Mutating a minibinder against a DMP19 family protein

The target, a DMP19 family protein from Herbaspirillum: MSDVERQYWAVGCLSGEVYNGGFDQYFYNSSGATYSAAVDGLKAMGATTSLLLLQQAKQMIFGFADVPEETRARRSIQMSVESDALQQRLDELDKQFWKDPDNLAMRSEKFAISHGLVRAE

The starting binder, a 78-residue minibinder: MSFRERRRYLRFEPYYRRLFNVNDSEELSEVFEEILKEIIEPAPDFGRPEEHREQLLKQLTSMLRVFARIVLRRLERQ

Backbone model:
Amino acid sequence: MSDVERQYWAVGCLSGEVYNGGFDQYFYNSSGATYSAAVDGLKAMGATTSLLLLQQAKQMIFGFADVPEETRARRSIQMSVESDALQQRLDELDKQFWKDPDNLAMRSEKFAISHGLVRAE
Amino acid sequence: MSFRERRRYLRFEPYYRRLFNVNDSEELSEVFEEILKEIIEPAPDFGRPEEHREQLLKQLTSMLRVFARIVLRRLERQ
Repeated sequence: MSDVERQYWAVGCLSGEVYNGGFDQYFYNSSGATYSAAVDGLKAMGATTSLLLLQQAKQMIFGFADVPEETRARRSIQMSVESDALQQRLDELDKQFWKDPDNLAMRSEKFAISHGLVRAE
Repeated sequence: MSFRERRRYLRFEPYYRRLFNVNDSEELSEVFEEILKEIIEPAPDFGRPEEHREQLLKQLTSMLRVFARIVLRRLERQ
């Protein structure tokens, strides 16, 4: 995959995981390895609210550390910091993401068209 | 959502990777059908299940449709 294809793909993984089971699910599943590309993709799409929510969720779980590439490493950290308070804060971020503040599907399609990944319909 | 409920996860990254690596349109259709099956099954309760489920399906379908078009265009260039 090219960088542009990887960014589109990463944002798709993020959106699907968060809509299905929230930011905790995103990092807990293999999709969490797409974090860096998802950040880049959301920036390039101008999805600034979704980006802020993702970065807040990352900060709450991993703090200032990089998001580990390996799923086992991410799961280990998530289990070590797990608490009812953390779940409540993550639920608040999930709810904001679910309101679709950036119209993310539209932005990601425009991104794909503008980079020649697909033709305009 | 409980820890056990979170284990009912869509595996979006493996399915999207499979989509990108298909060799023909028949494989594309098969992987897409598997994804739709996984979307239907794991819709957990988020407090407003019906409205959230509609929004989930709208978002997933829209983004998956575009990704499938990216893959289809790649296959047409073979």

The site is mostly helical, with aromatic target residues (Y8, W9, Y19, W98), small ones (G12, C13, G16) and charged ones (E5, D100, E109, E121). The binder meets it mainly through its second and fourth helices and nearby loops. Every structure and outcome here is a model's prediction, not a measurement. Each mutant is made from the best design so far, the incumbent, and replaces it only if predicted to bind better.

Q: With R to K at position 65, is the binder predicted to bind more or less avidly than the incumbent?

A: Less avidly. In the fourth helix, R65 forms a salt bridge with target E121. Lysine keeps the charge but holds no steady contact, and the pose shifts. Arginine's longer reach may matter.

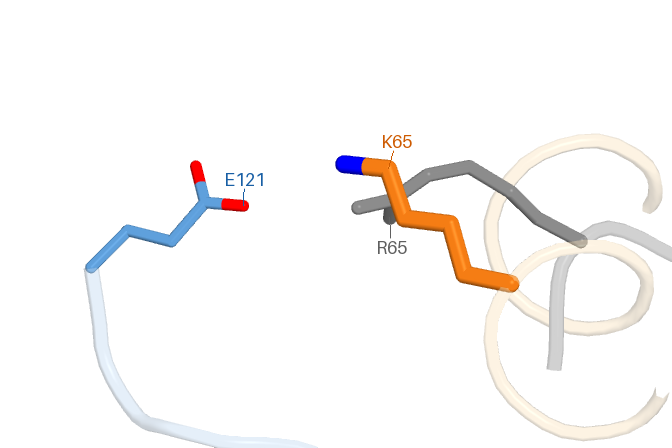
R to K at position 65 near target E121, with the old binder laid onto the new pose, the old side chain gray, the new one orange and target residues blue. The close-ups each come from a single predicted structure, whose polar contacts are dashed; the text follows the consensus of the predictions, so the two can differ.

Q: True or false: Y to F at position 16 would outperform the incumbent in modelled binding.

A: True, by far, and it becomes the incumbent. Both rings pack from the second helix against target W9, G12 and C13. The contacts don't explain the gain, though shedding a hydroxyl may suit this largely nonpolar patch.

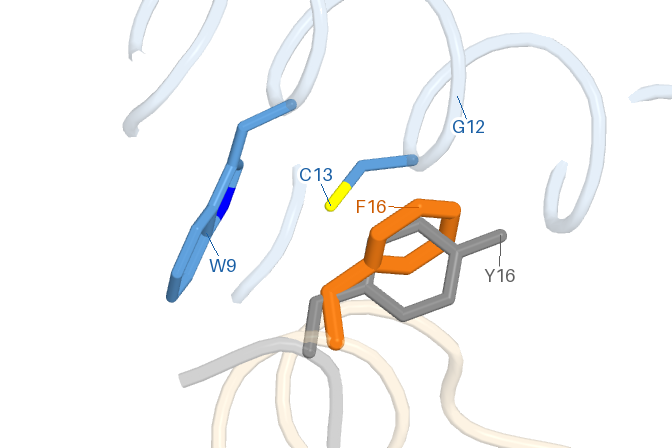
Y to F at position 16, with target W9, G12 and C13.

Q: After Q to N at position 59, does predicted binding strengthen or weaken?

A: It strengthens, and the mutation is kept. In the incumbent's fourth helix, Q59 rests on target A105. Asparagine instead lies against target Y19 and hydrogen-bonds to D100, so the shorter amide seems better placed.

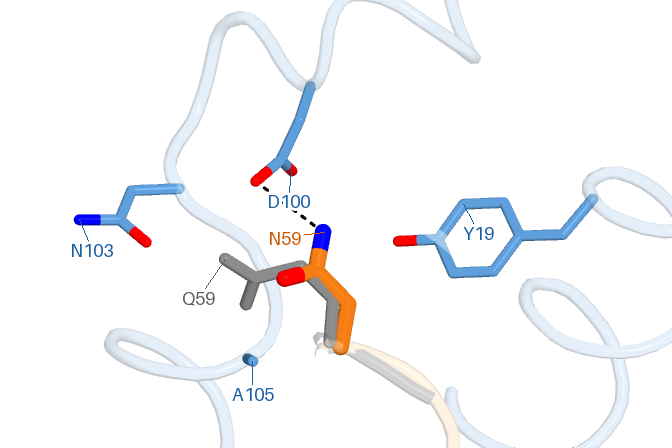
Q to N at position 59, with target Y19, D100 and A105.

Q: Should we expect F to L at position 20 to bind more or less avidly?

A: Much less avidly. Both side chains touch target M1 from the second helix, so the local contacts leave this unexplained. Elsewhere, binder R48 loses its packing against target Y19 and N20.

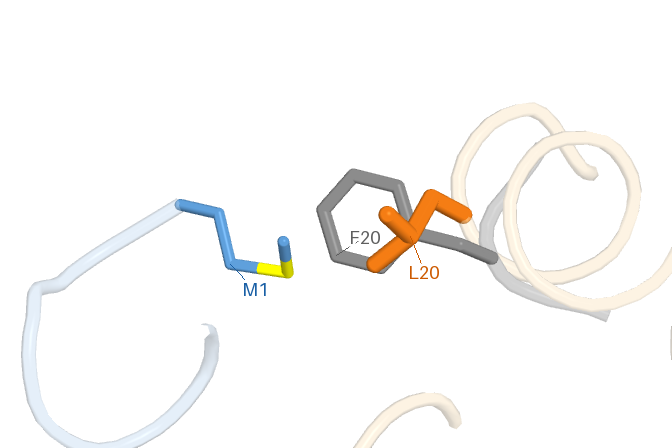
F to L at position 20, with target M1.

Q: True or false: E to K at position 13 would beat the incumbent in predicted binding.

A: False, it would fall far short. E13, in the second helix, nestles against target W9, C13, S30 and S31, hydrogen-bonding to both serines. Lysine keeps no steady contact, plausibly because its side chain cannot accept a hydrogen bond.

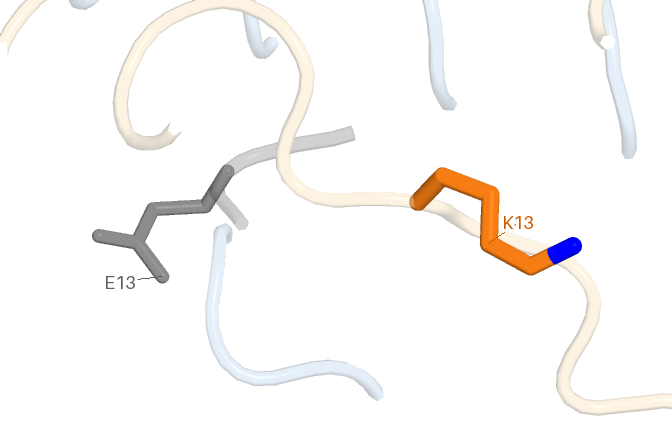
E to K at position 13, with the old binder laid onto the new pose and no target residue near enough to draw.

Q: After L to A at position 10, is modelled binding tighter or looser?

A: Far looser. In its loop, L10 lies against target N20 while its backbone bonds to Q25 and N29. Alanine retains only the N29 bond, suggesting that leucine's bulk helps seat the loop.

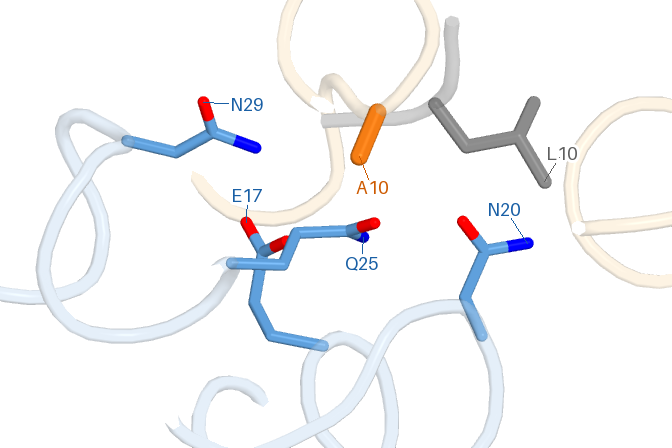
L to A at position 10, with target N20, Q25 and N29.

Q: Is R to E at position 73 predicted to bind more or less avidly?

A: About equally, so the incumbent stays. R73, in the fourth helix, sits near the like charge of target R119. Glutamate makes a salt bridge with it and touches V118. Exposed charge pairs often gain little over contact with water, which may explain the tie.

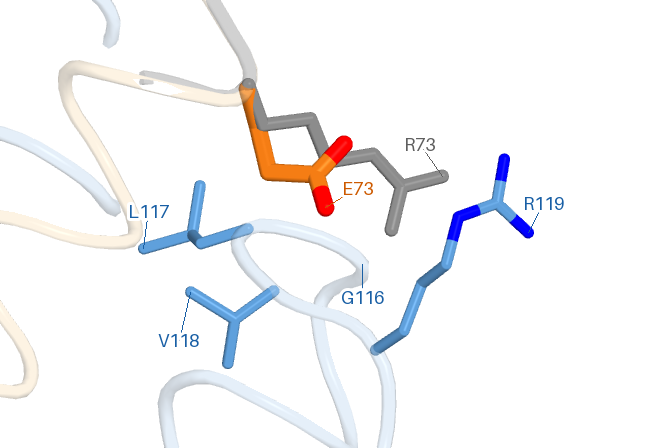
R to E at position 73, with target V118 and R119.

Q: True or false: V to L at position 66 would improve computed binding.

A: False, it would weaken it greatly. V66 packs from the fourth helix against target Y8 and E109. Leucine also reaches target V118, but binder R69 loses its salt bridge to E109. The larger side chain may crowd this spot.

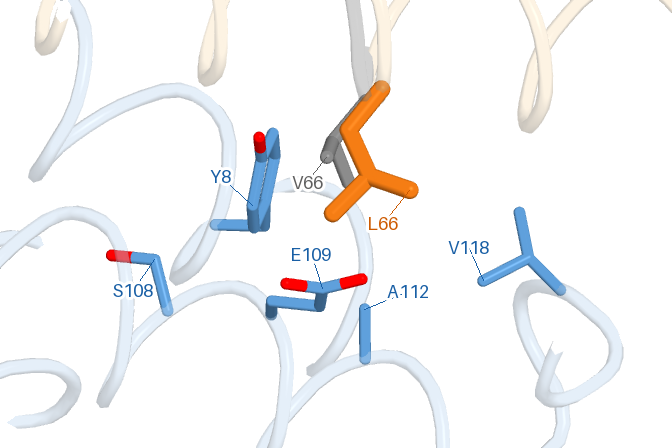
V to L at position 66, with target Y8, E109 and V118.

Q: After L to Q at position 60, does predicted avidity rise or fall?

A: It rises, giving a new incumbent. In the fourth helix, L60 leans on target G16 and Y19. Glutamine keeps the Y19 contact and hydrogen-bonds to the G16 backbone. Glycine leaves its backbone accessible, which probably rewards a polar partner.

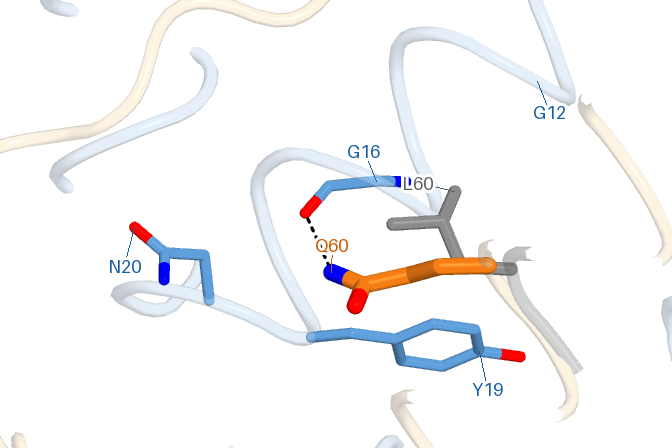
L to Q at position 60, with target G16 and Y19.

Q: Would you expect M to F at position 63 to bind more or less avidly?

A: Less avidly, the model says. M63, in the fourth helix, fits against target V11, S15 and A105. The ring adds packing against target Y8, G12, L104 and S108, but binder L56 loses target W98 and binder N59 loses Y19. Its rigid bulk may displace these neighbours.

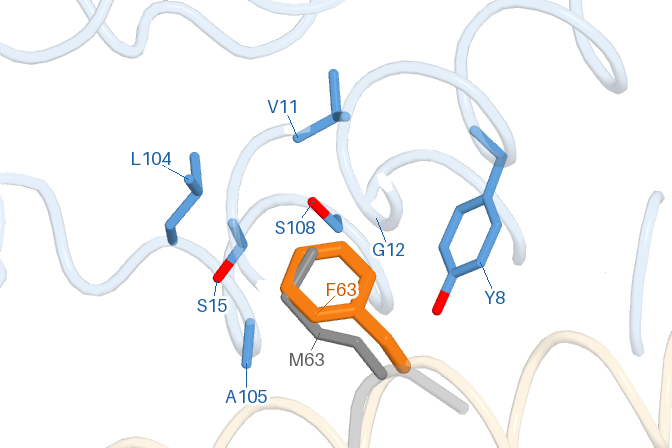
M to F at position 63, with target Y8, V11, S15 and A105.

Q: True or false: F to P at position 12 would surpass the incumbent in predicted binding.

A: False, it would underperform. F12, in the second helix, covers target G16 and E17 and makes a backbone hydrogen bond to E17. Proline still touches both but loses the bond, consistent with its lack of a backbone NH.

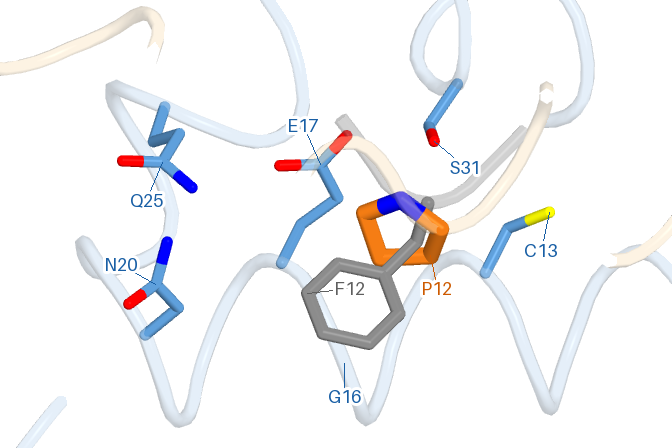
F to P at position 12, with target G16 and E17.

Q: After F to L at position 67, is binding computed to be stronger or weaker?

A: Much weaker. From the fourth helix, F67 spans target Y8 and W9, whereas leucine reaches only Y8. Bridging these aromatics seems to take a broad ring.

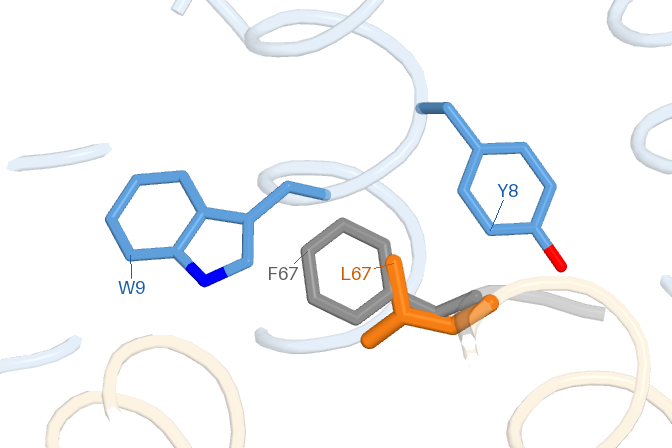
F to L at position 67, with target Y8 and W9.

Q: Does Q to M at position 60 bind more or less avidly in the model?

A: Less avidly. Methionine touches target S15 and G16 but gives up the G16 backbone bond and the Y19 contact. With both leucine and methionine trailing glutamine, the polar tip looks important.

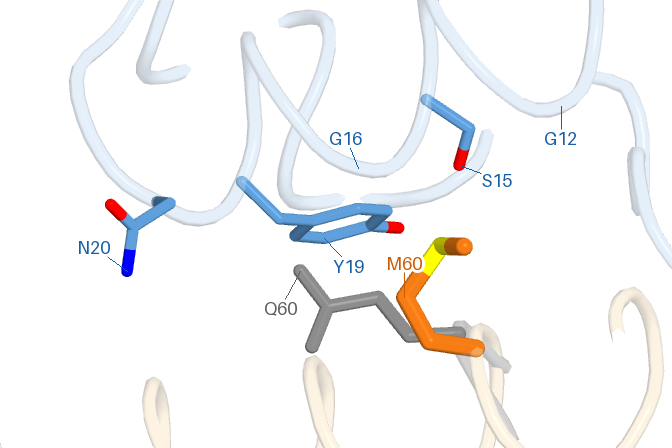
Q to M at position 60, with target S15, G16 and Y19.

Q: True or false: R to N at position 48 would strengthen predicted binding.

A: False, it would weaken it. R48 extends from a loop to bond with the backbone of target Y19 and N20 and lie against N20 and W98. Asparagine, probably too short, makes no lasting contact.

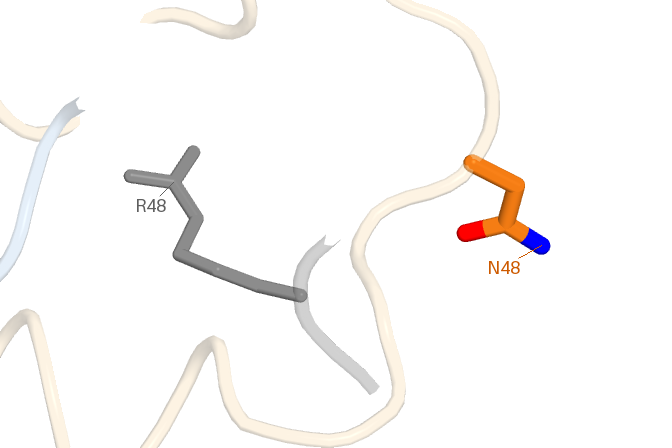
R to N at position 48, with the old binder laid onto the new pose and no target residue near enough to draw.

Q: After F to H at position 12, should we expect more or less avid binding?

A: Far less. Histidine leaves target G16 and E17 and only grazes N29. Proline, which keeps that packing, costs less, so a nonpolar surface seems to matter alongside the backbone bond.

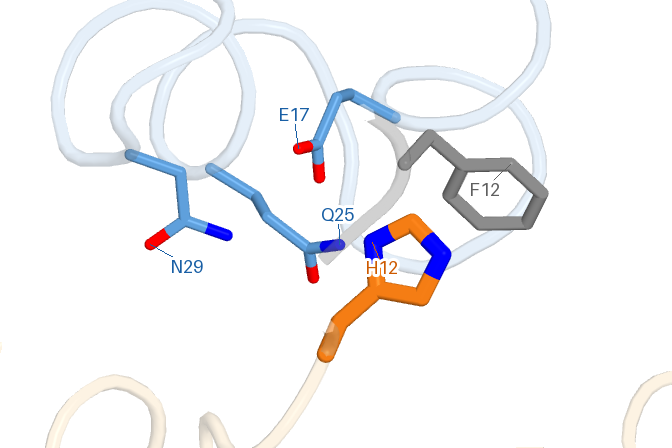
F to H at position 12 near target E17, Q25 and N29, with the old binder laid onto the new pose.

Q: Is L to M at position 56 predicted to bind more or less avidly?

A: Less avidly. L56, in the fourth helix, touches both target Y19 and W98, while methionine keeps only Y19. A branched side chain may fill this corner better.

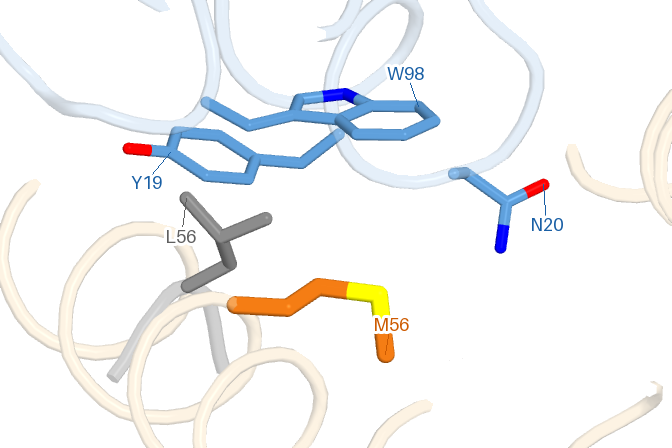
L to M at position 56, with target Y19 and W98.

Q: True or false: R to H at position 74 would outdo the incumbent in modelled binding.

A: False, it would fall behind. R74, in the fourth helix, lies against target E5 and forms a salt bridge with it. Histidine still packs there but offers a hydrogen bond instead, presumably a weaker substitute from a mostly neutral ring.

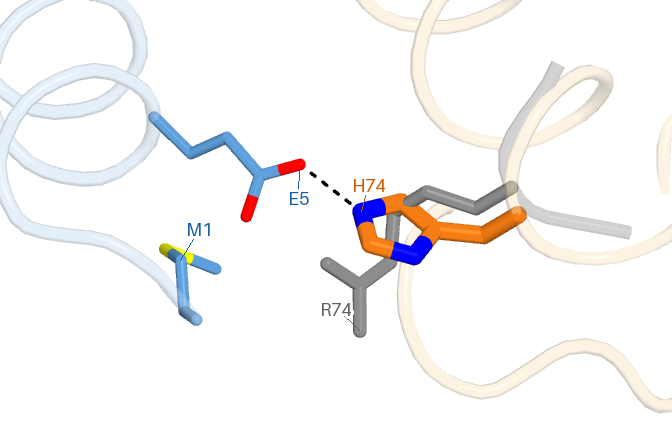
R to H at position 74, with target M1 and E5.

Q: After R to N at position 74, does predicted binding improve or decline?

A: It declines sharply. Short, neutral asparagine scarcely reaches target E5. The order of arginine, histidine, then asparagine suggests that both charge and reach count.

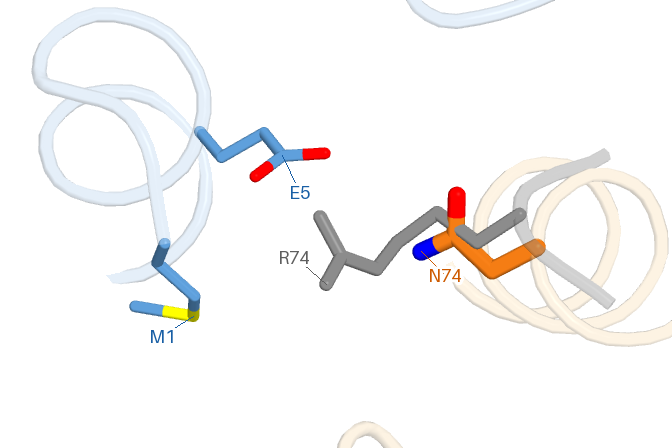
R to N at position 74, with target M1 and E5.

The best design overall carries Y to F at position 16, Q to N at position 59 and L to Q at position 60. It is predicted to bind far better than the starting binder, with a confidently modelled interface.

Its sequence: MSFRERRRYLRFEPYFRRLFNVNDSEELSEVFEEILKEIIEPAPDFGRPEEHREQLLKNQTSMLRVFARIVLRRLERQ

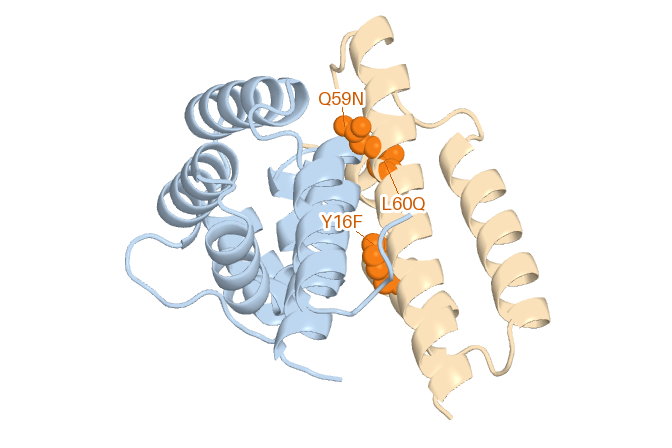
The final complex, with the target pale blue, the binder pale orange and the side chains that differ from the start as orange spheres.

What does this target want? The predictions favor phenylalanine at binder positions 12, 16, 20 and 67, covering the target surface around M1, Y8, W9 and G12 to E17. They favor leucine at 10 and 56, flexible methionine at 63 and compact valine at 66.

The favored polar residues each have a specific target partner: glutamate at binder position 13 for S30 and S31, asparagine at 59 for D100, and glutamine at 60 for the G16 backbone. Arginine is preferred at 48, for the Y19 and N20 backbone, and at 74, for E5. It also beats lysine at 65, while 73 tolerates either charge.

The predictions argue against replacing those phenylalanines with the smaller or more polar residues tried, adding bulk at 63 or 66, trimming 10, reversing the charge at 13, or shortening the arginines at 48 and 74.